Designing a minibinder against an NADPH-dependent oxidoreductase

Our target was an NADPH-dependent oxidoreductase, with this sequence: MNDLFQIMVSILKPTIEIYPFEALIMDSYVLVLAASSGKNLDLAHRFSESFTEKGMETQIVDLTTLHWPVYTSELDGDPEREPDTATLSDLILNSEALVICAPEYNGVMPPALNNTIAWLSVQSDDFRRLFNNRTVLLATHSGGGGAHCLMAMRHQFSFLGSNVIGRTMNLNKSKPFSQEKMDDLVGRVLE

We started from this 65-residue minibinder: MSLRTQVLIDQARKNKDIIDKAPSPDSPEAIEAQLRVKKISVYVDNTKDIFTSDDLSALYEVLAS

Co-folded model of the target and the binder:
């Protein structure tokens, strides 16, 4: 291919190009999912600040703003009732890693997280497609102990094939926020 | 506001902040950020039908600022 042809293709390309949504997402970022809009959204922002200070961009998604219906098999494949999962699927697939910030609800993860995973897992024949071999960091800010939520989330992401980081951020009355621990966890994601 | 709209607004704001903090509008980082904002604008113009009118208003407000 000669230099003149390459110059002409470069000049013409911007005038005819239609960009898919995924081309607009930054190339390198950590996706931070908050499963409640209070303390765990605040925790998501604290993670984002630490990643940014270390030169890693983030995207934060508050799952409570999705308003997806409760997953049932009769809604699956109903074009009038099923949610549009494509944006969140693209964000997960293009991320370097996931950070999950979720409260403990009745000893498990909140419905906002569990329901989101349910809808995402049925979008293809490979229910692990979005999570397999993906680094996941788990965090909670809970009124109770938080250990049960962390165990439930570790089980679910490990079942989906994720590389779940062993250490977690568990904030509660007995375990206050530590910037040193935050920076250590962020460092583990970036290794 | 849809997640798609939220993501596009956040991307536009990040790139406009890069432009504002760059040493000059001709610096490499400012030129790259201007290109990214342009790509978002082109996408929105070509896909108006997938957005609500409220979402479009929010997008154009950010893109024009």
């Amino acid at each position: 291919m000669n230099d003149l042809f390459q110059i002409m293709v470069s000049i013409l390309k911007p005038t005819i190009e239609i960009y898919p949504f995924e081309a607009l997402i930054m190339d390198s970022y950590v996706l931070v999912l908050a499963a409640s809009s209070g303390k765990n959204l605040d925790l998501a922002h604290r993670f984002s600040e630490s990643f940014t200070e270390k030169g890693m961009e983030t995207q934060i998604v508050d799952l409570t703003t999705l308003h997806w219906p409760v997953y049932t098999s009769e809604l699956d494949g109903d074009p009038e009732r099923e949610p549009d999962t494509a944006t969140l699927s693209d964000l997960i697939l293009n991320s370097e890693a996931l950070v999950i910030c979720a409260p403990e609800y009745n000893g498990v993860m909140p419905p906002a997280l569990n329901n989101t995973i349910a809808w995402l897992s049925v979008q293809s024949d490979d229910f692990r497609r979005l999570f397999n071999n993906r680094t996941v960091l788990l965090a909670t800010h809970s009124g109770g102990g938080g250990a049960h939520c962390l165990m439930a989330m570790r089980h679910q992401f490990s079942f989906l094939g994720s590389n779940v980081i062993g250490r977690t951020m568990n904030l509660n009355k007995s375990k206050p926020f530590s910037q040193e621990k935050m920076d250590d966890l962020v460092g583990r994601v970036l290794e | 506001m849809s997640l798609r709209t939220q993501v596009l607004i956040d991307q536009a704001r990040k790139n406009k902040d890069i432009i504002d903090k760059a040493p000059s509008p001709d610096s490499p980082e400012a030129i790259e950020a201007q290109l990214r904002v342009k790509k978002i604008s082109v996408y929105v113009d070509n896909t108006k039908d997938i957005f609500t009118s409220d979402d479009l208003s929010a997008l154009y407000e950010v893109l024009a600022s």

The site combined a largely hydrophobic helical patch of the target (F21, L24, L66, T87, L88, L91), a strand running from T58 to V61, and loop residues such as Y19 and M26. The binder met it with two helices, and its L3 lay against target V61, L66, T87, L88 and L91. All structures and effects here came from computation, not from experiment.

The first mutant was Q11L, in the binder's first helix, where the glutamine rested on target M26. It was predicted to perform better than the starting design and became the current lead. Leucine kept the M26 contact, although binder L8 lost touch with target L24. A nonpolar side chain was probably the better companion for methionine.

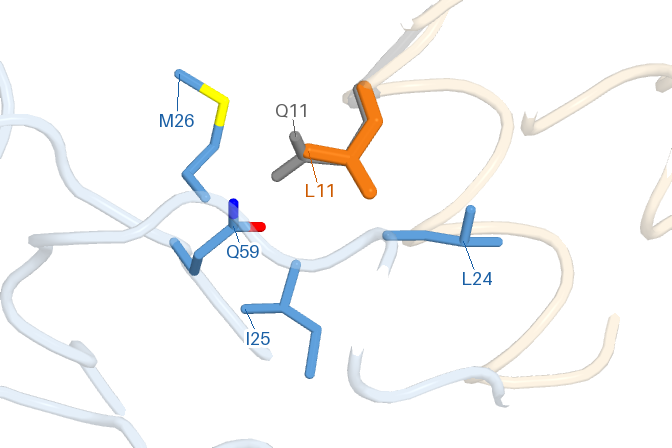
Q11L beside target L24, I25, M26 and Q59, with the old side chain gray, the new one orange and the target's residues blue. Throughout, dashed lines are the polar contacts of just the one model drawn; only those that persist from model to model count as bonds in the text.

Next came V7Q, one turn back, where the valine sat against target F21 and L91. The modelled interaction was greatly weakened. No reliable binding arrangement emerged, plausibly because a longer, polar side chain fitted badly between two hydrophobic residues.

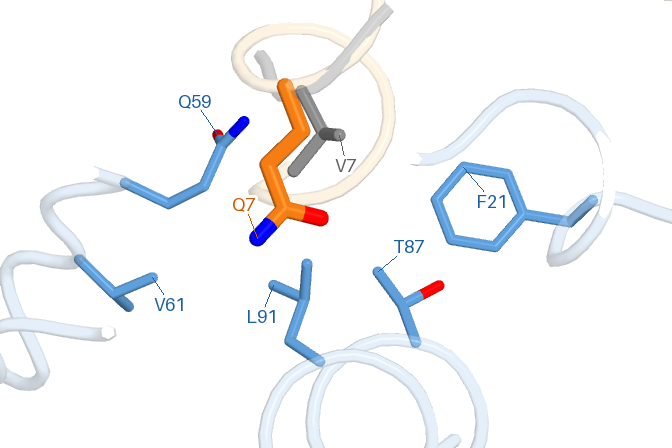
V7Q laid onto the earlier design's pose, with target F21, Q59, V61, T87 and L91.

R4F replaced a first-helix arginine that lay against target F21 and T87 and hydrogen-bonded to the latter. It pushed predicted binding sharply downward. Phenylalanine touched both residues but made no hydrogen bond, and the binder shifted, with its K39 leaving target Y19 and its Y43 leaving target F21. The rigid ring may have been too bulky to fit in place.

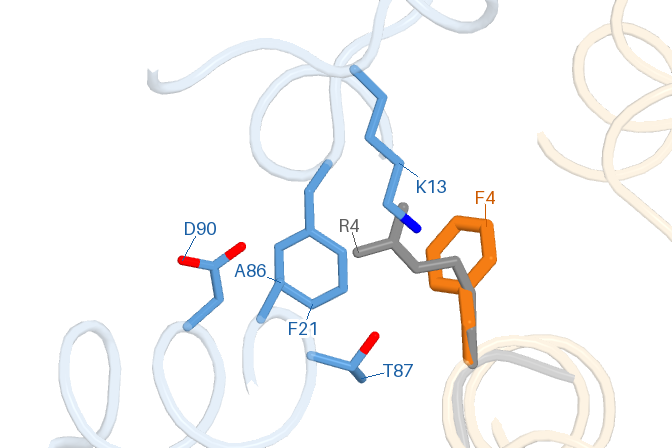
R4F with target K13, F21, A86, T87 and D90.

R4E and L11V together changed that same arginine and the leucine on target M26. Versus the current lead, this mutant was expected to bind about equally well, and it was not kept. Glutamate preserved the F21 and T87 contacts, hydrogen bond included, but sat near the like-charged target D84. Valine only grazed target L24 and Q59, while binder V7 gained target Q59 and binder L8 regained target L24. Gains and losses may have cancelled.

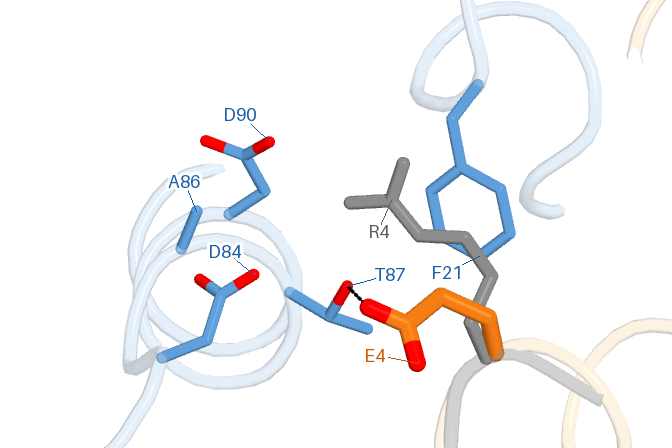
R4E with target F21, D84, A86, T87 and D90.

V7N and L8A altered two neighbors that both touched target F21, with the valine also reaching L91. The binder carrying them showed a large loss of predicted affinity and could not be placed with confidence. A polar residue at position 7 echoed V7Q, though shortening L8 may also have removed useful packing.

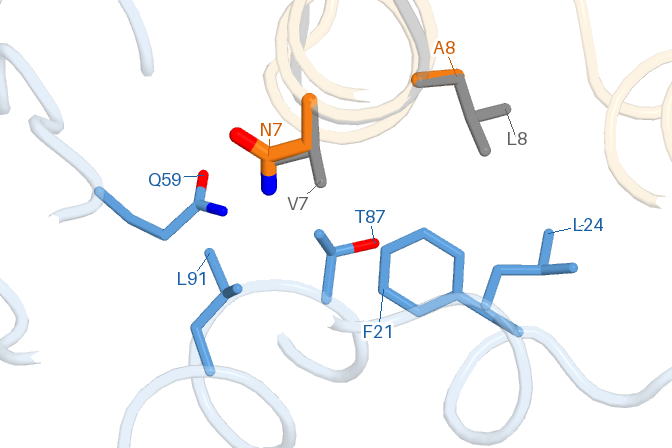
V7N and L8A laid onto the earlier design's pose, with target F21, L24, Q59, T87 and L91.

A12I and T47N, one in each of these helices, changed residues with no consistent target contact. The predicted binding outlook was positive, and this mutant became the current lead. Neither new residue settled on the target. Elsewhere, binder R4 traded its hydrogen bond to target T87 for a salt bridge with D84, binder V7 reached target Q59, and binder I40 reached target L24. The benefit was presumably indirect, and neither mutation could be credited alone.

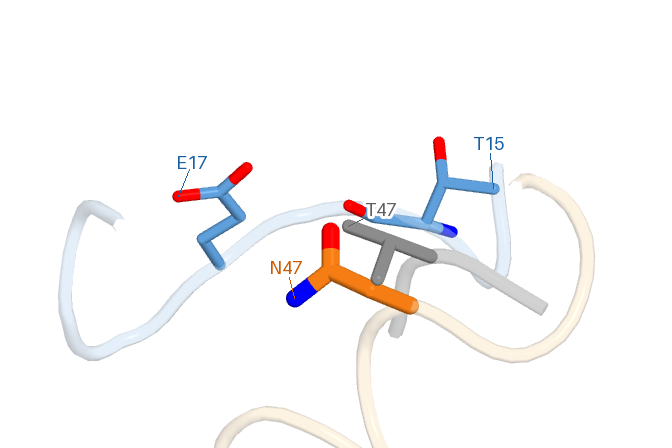
T47N with target T15 and E17.

L8A and K14P replaced the leucine on target F21 and a first-helix lysine that hydrogen-bonded to the backbone of target T58. The mutant was predicted to perform far worse than the current lead, and it had no dependable pose. Proline could not supply that bond and tends to disrupt helices, but the smaller residue at position 8 might have contributed too.

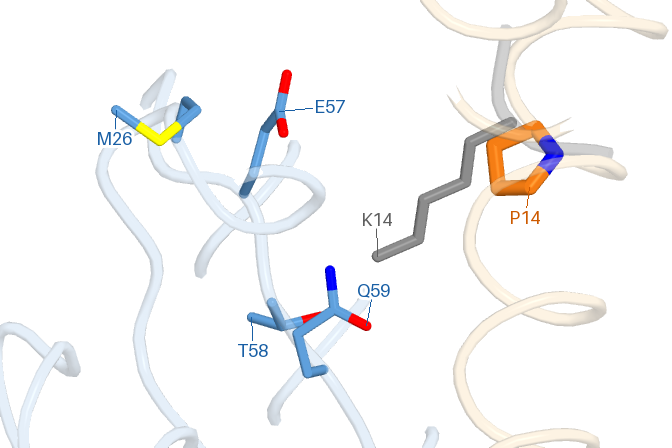
K14P with target M26, E57, T58 and Q59.

In the mutant with L3I and V7P, the original leucine had contacted target V61, L66, T87 and L88, and the valine F21 and Q59. The computed interaction was severely weakened, again leaving the binder's position uncertain. A proline in the middle of the contact helix was the obvious suspect, although isoleucine's different branching was never tested separately.

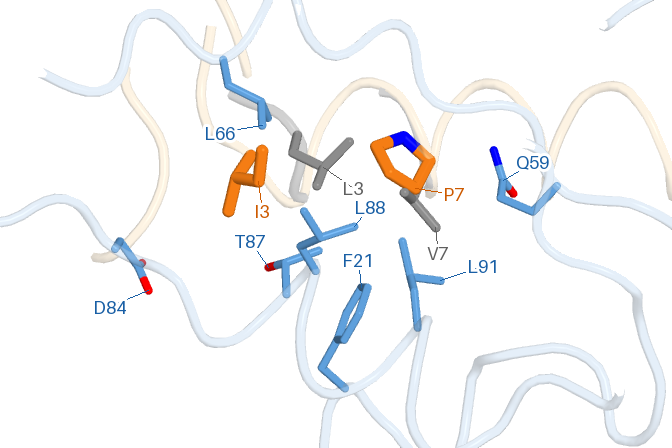
L3I and V7P laid onto the earlier design's pose, with target F21, Q59, L66, D84, T87, L88 and L91.

L11Q put the original glutamine back in place of the leucine on target M26. Basically, this pushed predicted binding downward. Glutamine touched target I25 and hydrogen-bonded to the backbone of M26, and binder L8 recovered target L24. Those contacts apparently counted for less than leucine's nonpolar packing, in agreement with the first mutant.

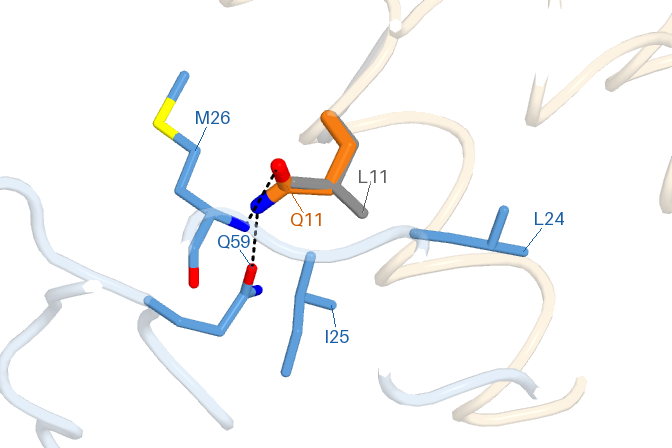
L11Q with target L24, I25, M26 and Q59.

On the second helix, K39T and V42A shortened two residues that leaned on target Y19. Versus the current lead, the mutant was expected to bind much worse. Threonine just brushed target L24, and alanine found no lasting partner. Binder Y43 picked up target Y19, but binder I40 lost target L24. Together, the shorter side chains probably left the Y19 ring poorly covered.

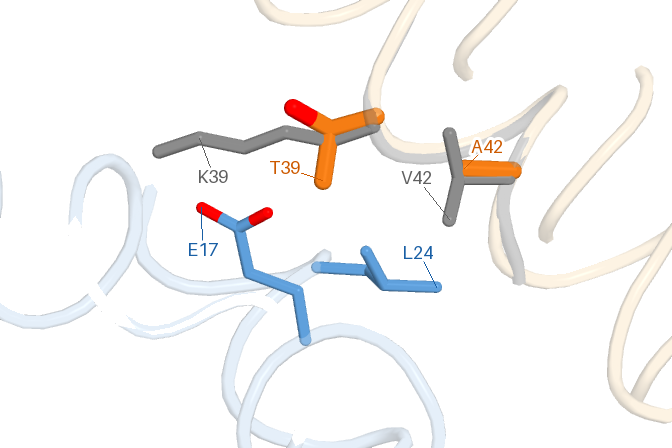
K39T and V42A with target E17 and L24, the old binder laid onto the new pose.

D49N removed a negative charge from a second-helix residue that had no regular contact with the target. The binder carrying it showed a loss of predicted affinity. Asparagine made no steady contact either, so the contacts did not explain the result.

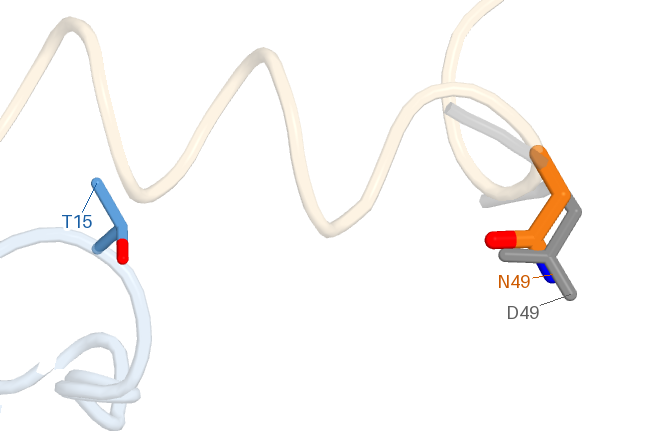
D49N with target T15.

R4L changed the arginine that lay on target F21 and by now formed a salt bridge with D84. The predicted outlook was favorable, and this mutant took over as the current lead. Leucine kept F21 and gave up the salt bridge. Binder L11 gained target I25, and binder R36 gained packing on target M26 and a salt bridge with D27, while binder Y43 left target F21. Given the arginine, glutamate and phenylalanine results, position 4 seemed to need no particular charge and to suit a nonpolar side chain less bulky than a ring.

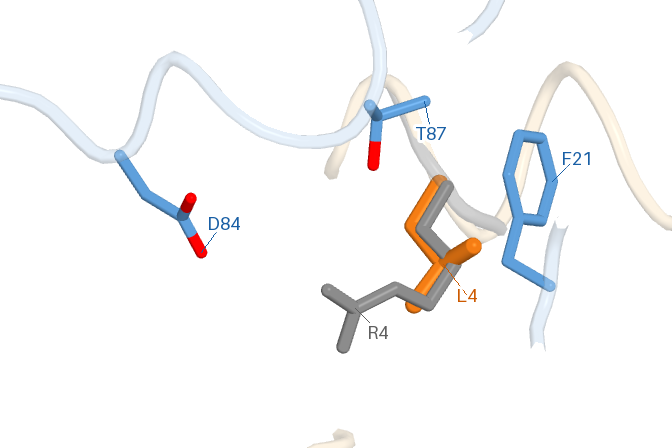
R4L with target F21, D84 and T87.

Y43W enlarged a second-helix tyrosine that rested on target L24. The mutant was predicted to perform far worse than the current lead. Tryptophan touched target Y19, F21 and L24 and hydrogen-bonded to the Y19 backbone, but binder L8 lost target F21. The larger ring may have made its own contacts at the expense of the first helix's fit.

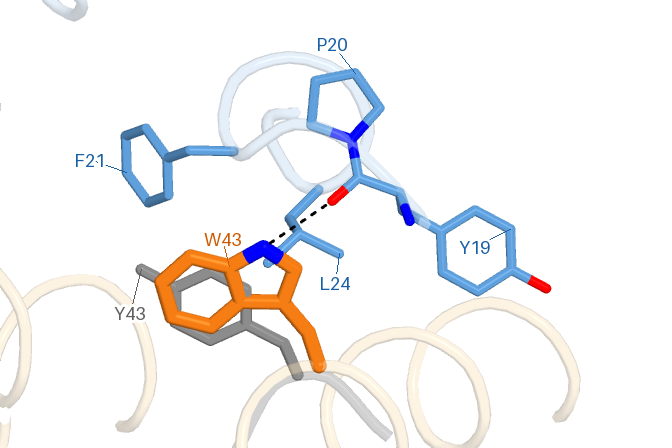
Y43W with target Y19, P20, F21 and L24.

D10L replaced a first-helix aspartate that hydrogen-bonded to target Q59. The modelled interaction became much weaker. Leucine scarcely reached Q59, and binder V7 lost that residue too, although binder L4 gained target T87. The glutamine's amide probably needed a polar partner here.

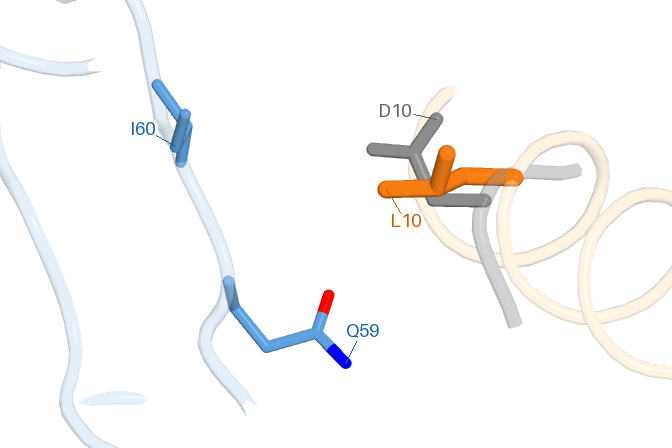
D10L with target Q59 and I60.

K14N changed the lysine bonded to the backbone of target T58, this time on its own. It drove predicted binding steeply downward. Asparagine held no stable contact, and the salt bridge between binder R36 and target D27 also disappeared. Like proline, asparagine presumably lacked the reach to bond to the strand.

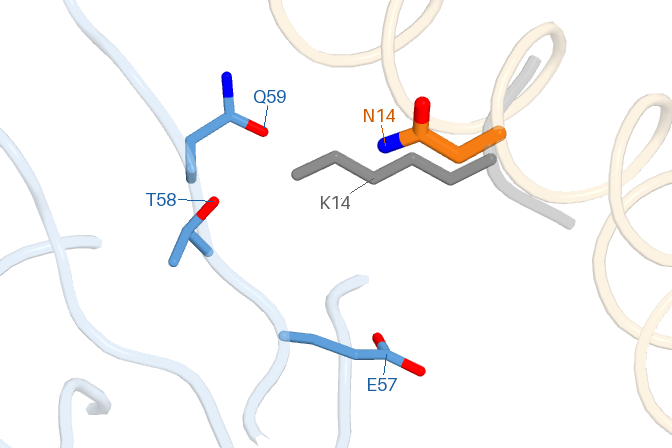
K14N with target E57, T58 and Q59.

I18T replaced a first-helix isoleucine that only skimmed target M26. Versus the current lead, it was expected to bind worse. Threonine had no persistent target contact, binder L8 lost target F21, and binder R36 lost target M26. Even this marginal hydrophobic residue may have helped seat the two helices.

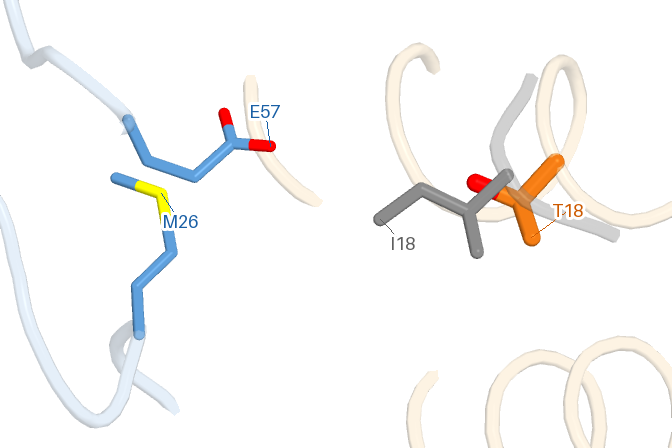
I18T with target M26 and E57.

The best design overall was therefore the R4L mutant, which also carried Q11L, A12I and T47N. Its modelled interface was confident, and it was predicted to bind far better than the starting design.

Here is its sequence: MSLLTQVLIDLIRKNKDIIDKAPSPDSPEAIEAQLRVKKISVYVDNNKDIFTSDDLSALYEVLAS

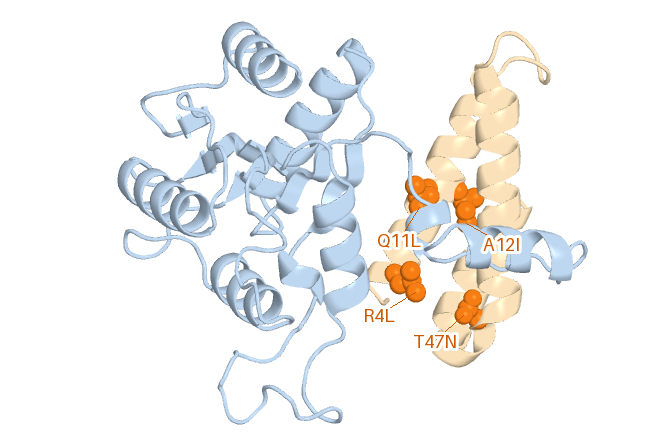
The final complex, with the target pale blue, the binder pale orange and the side chains that differ from the start as orange spheres.

So what did this target want? The predictions favored a hydrophobic stripe along the binder's first helix: L3 against target V61, L66, T87 and L88; L4, V7 and L8 around target F21; and L11 on target I25 and M26. Leucine was the best residue tried at positions 4 and 11, and position 7 favored its small nonpolar valine. Beside the stripe, the predictions favored polar residues able to reach the target's strand, with D10 bonding to Q59 and the long K14 to the T58 backbone.

On the second helix, they favored keeping binder K39 and V42 over target Y19, and I40 and Y43 on target L24, with R36 pairing with target D27. Binder I18 and D49 were also worth keeping, despite little or no direct contact. The predictions argued against bulkier rings at positions 4 and 43, polar residues at 7, leucine at 10, a short side chain at 14, shortening 39 and 42 together, and probably proline in the first helix. An added hydrogen bond or contact did not in itself improve predicted binding.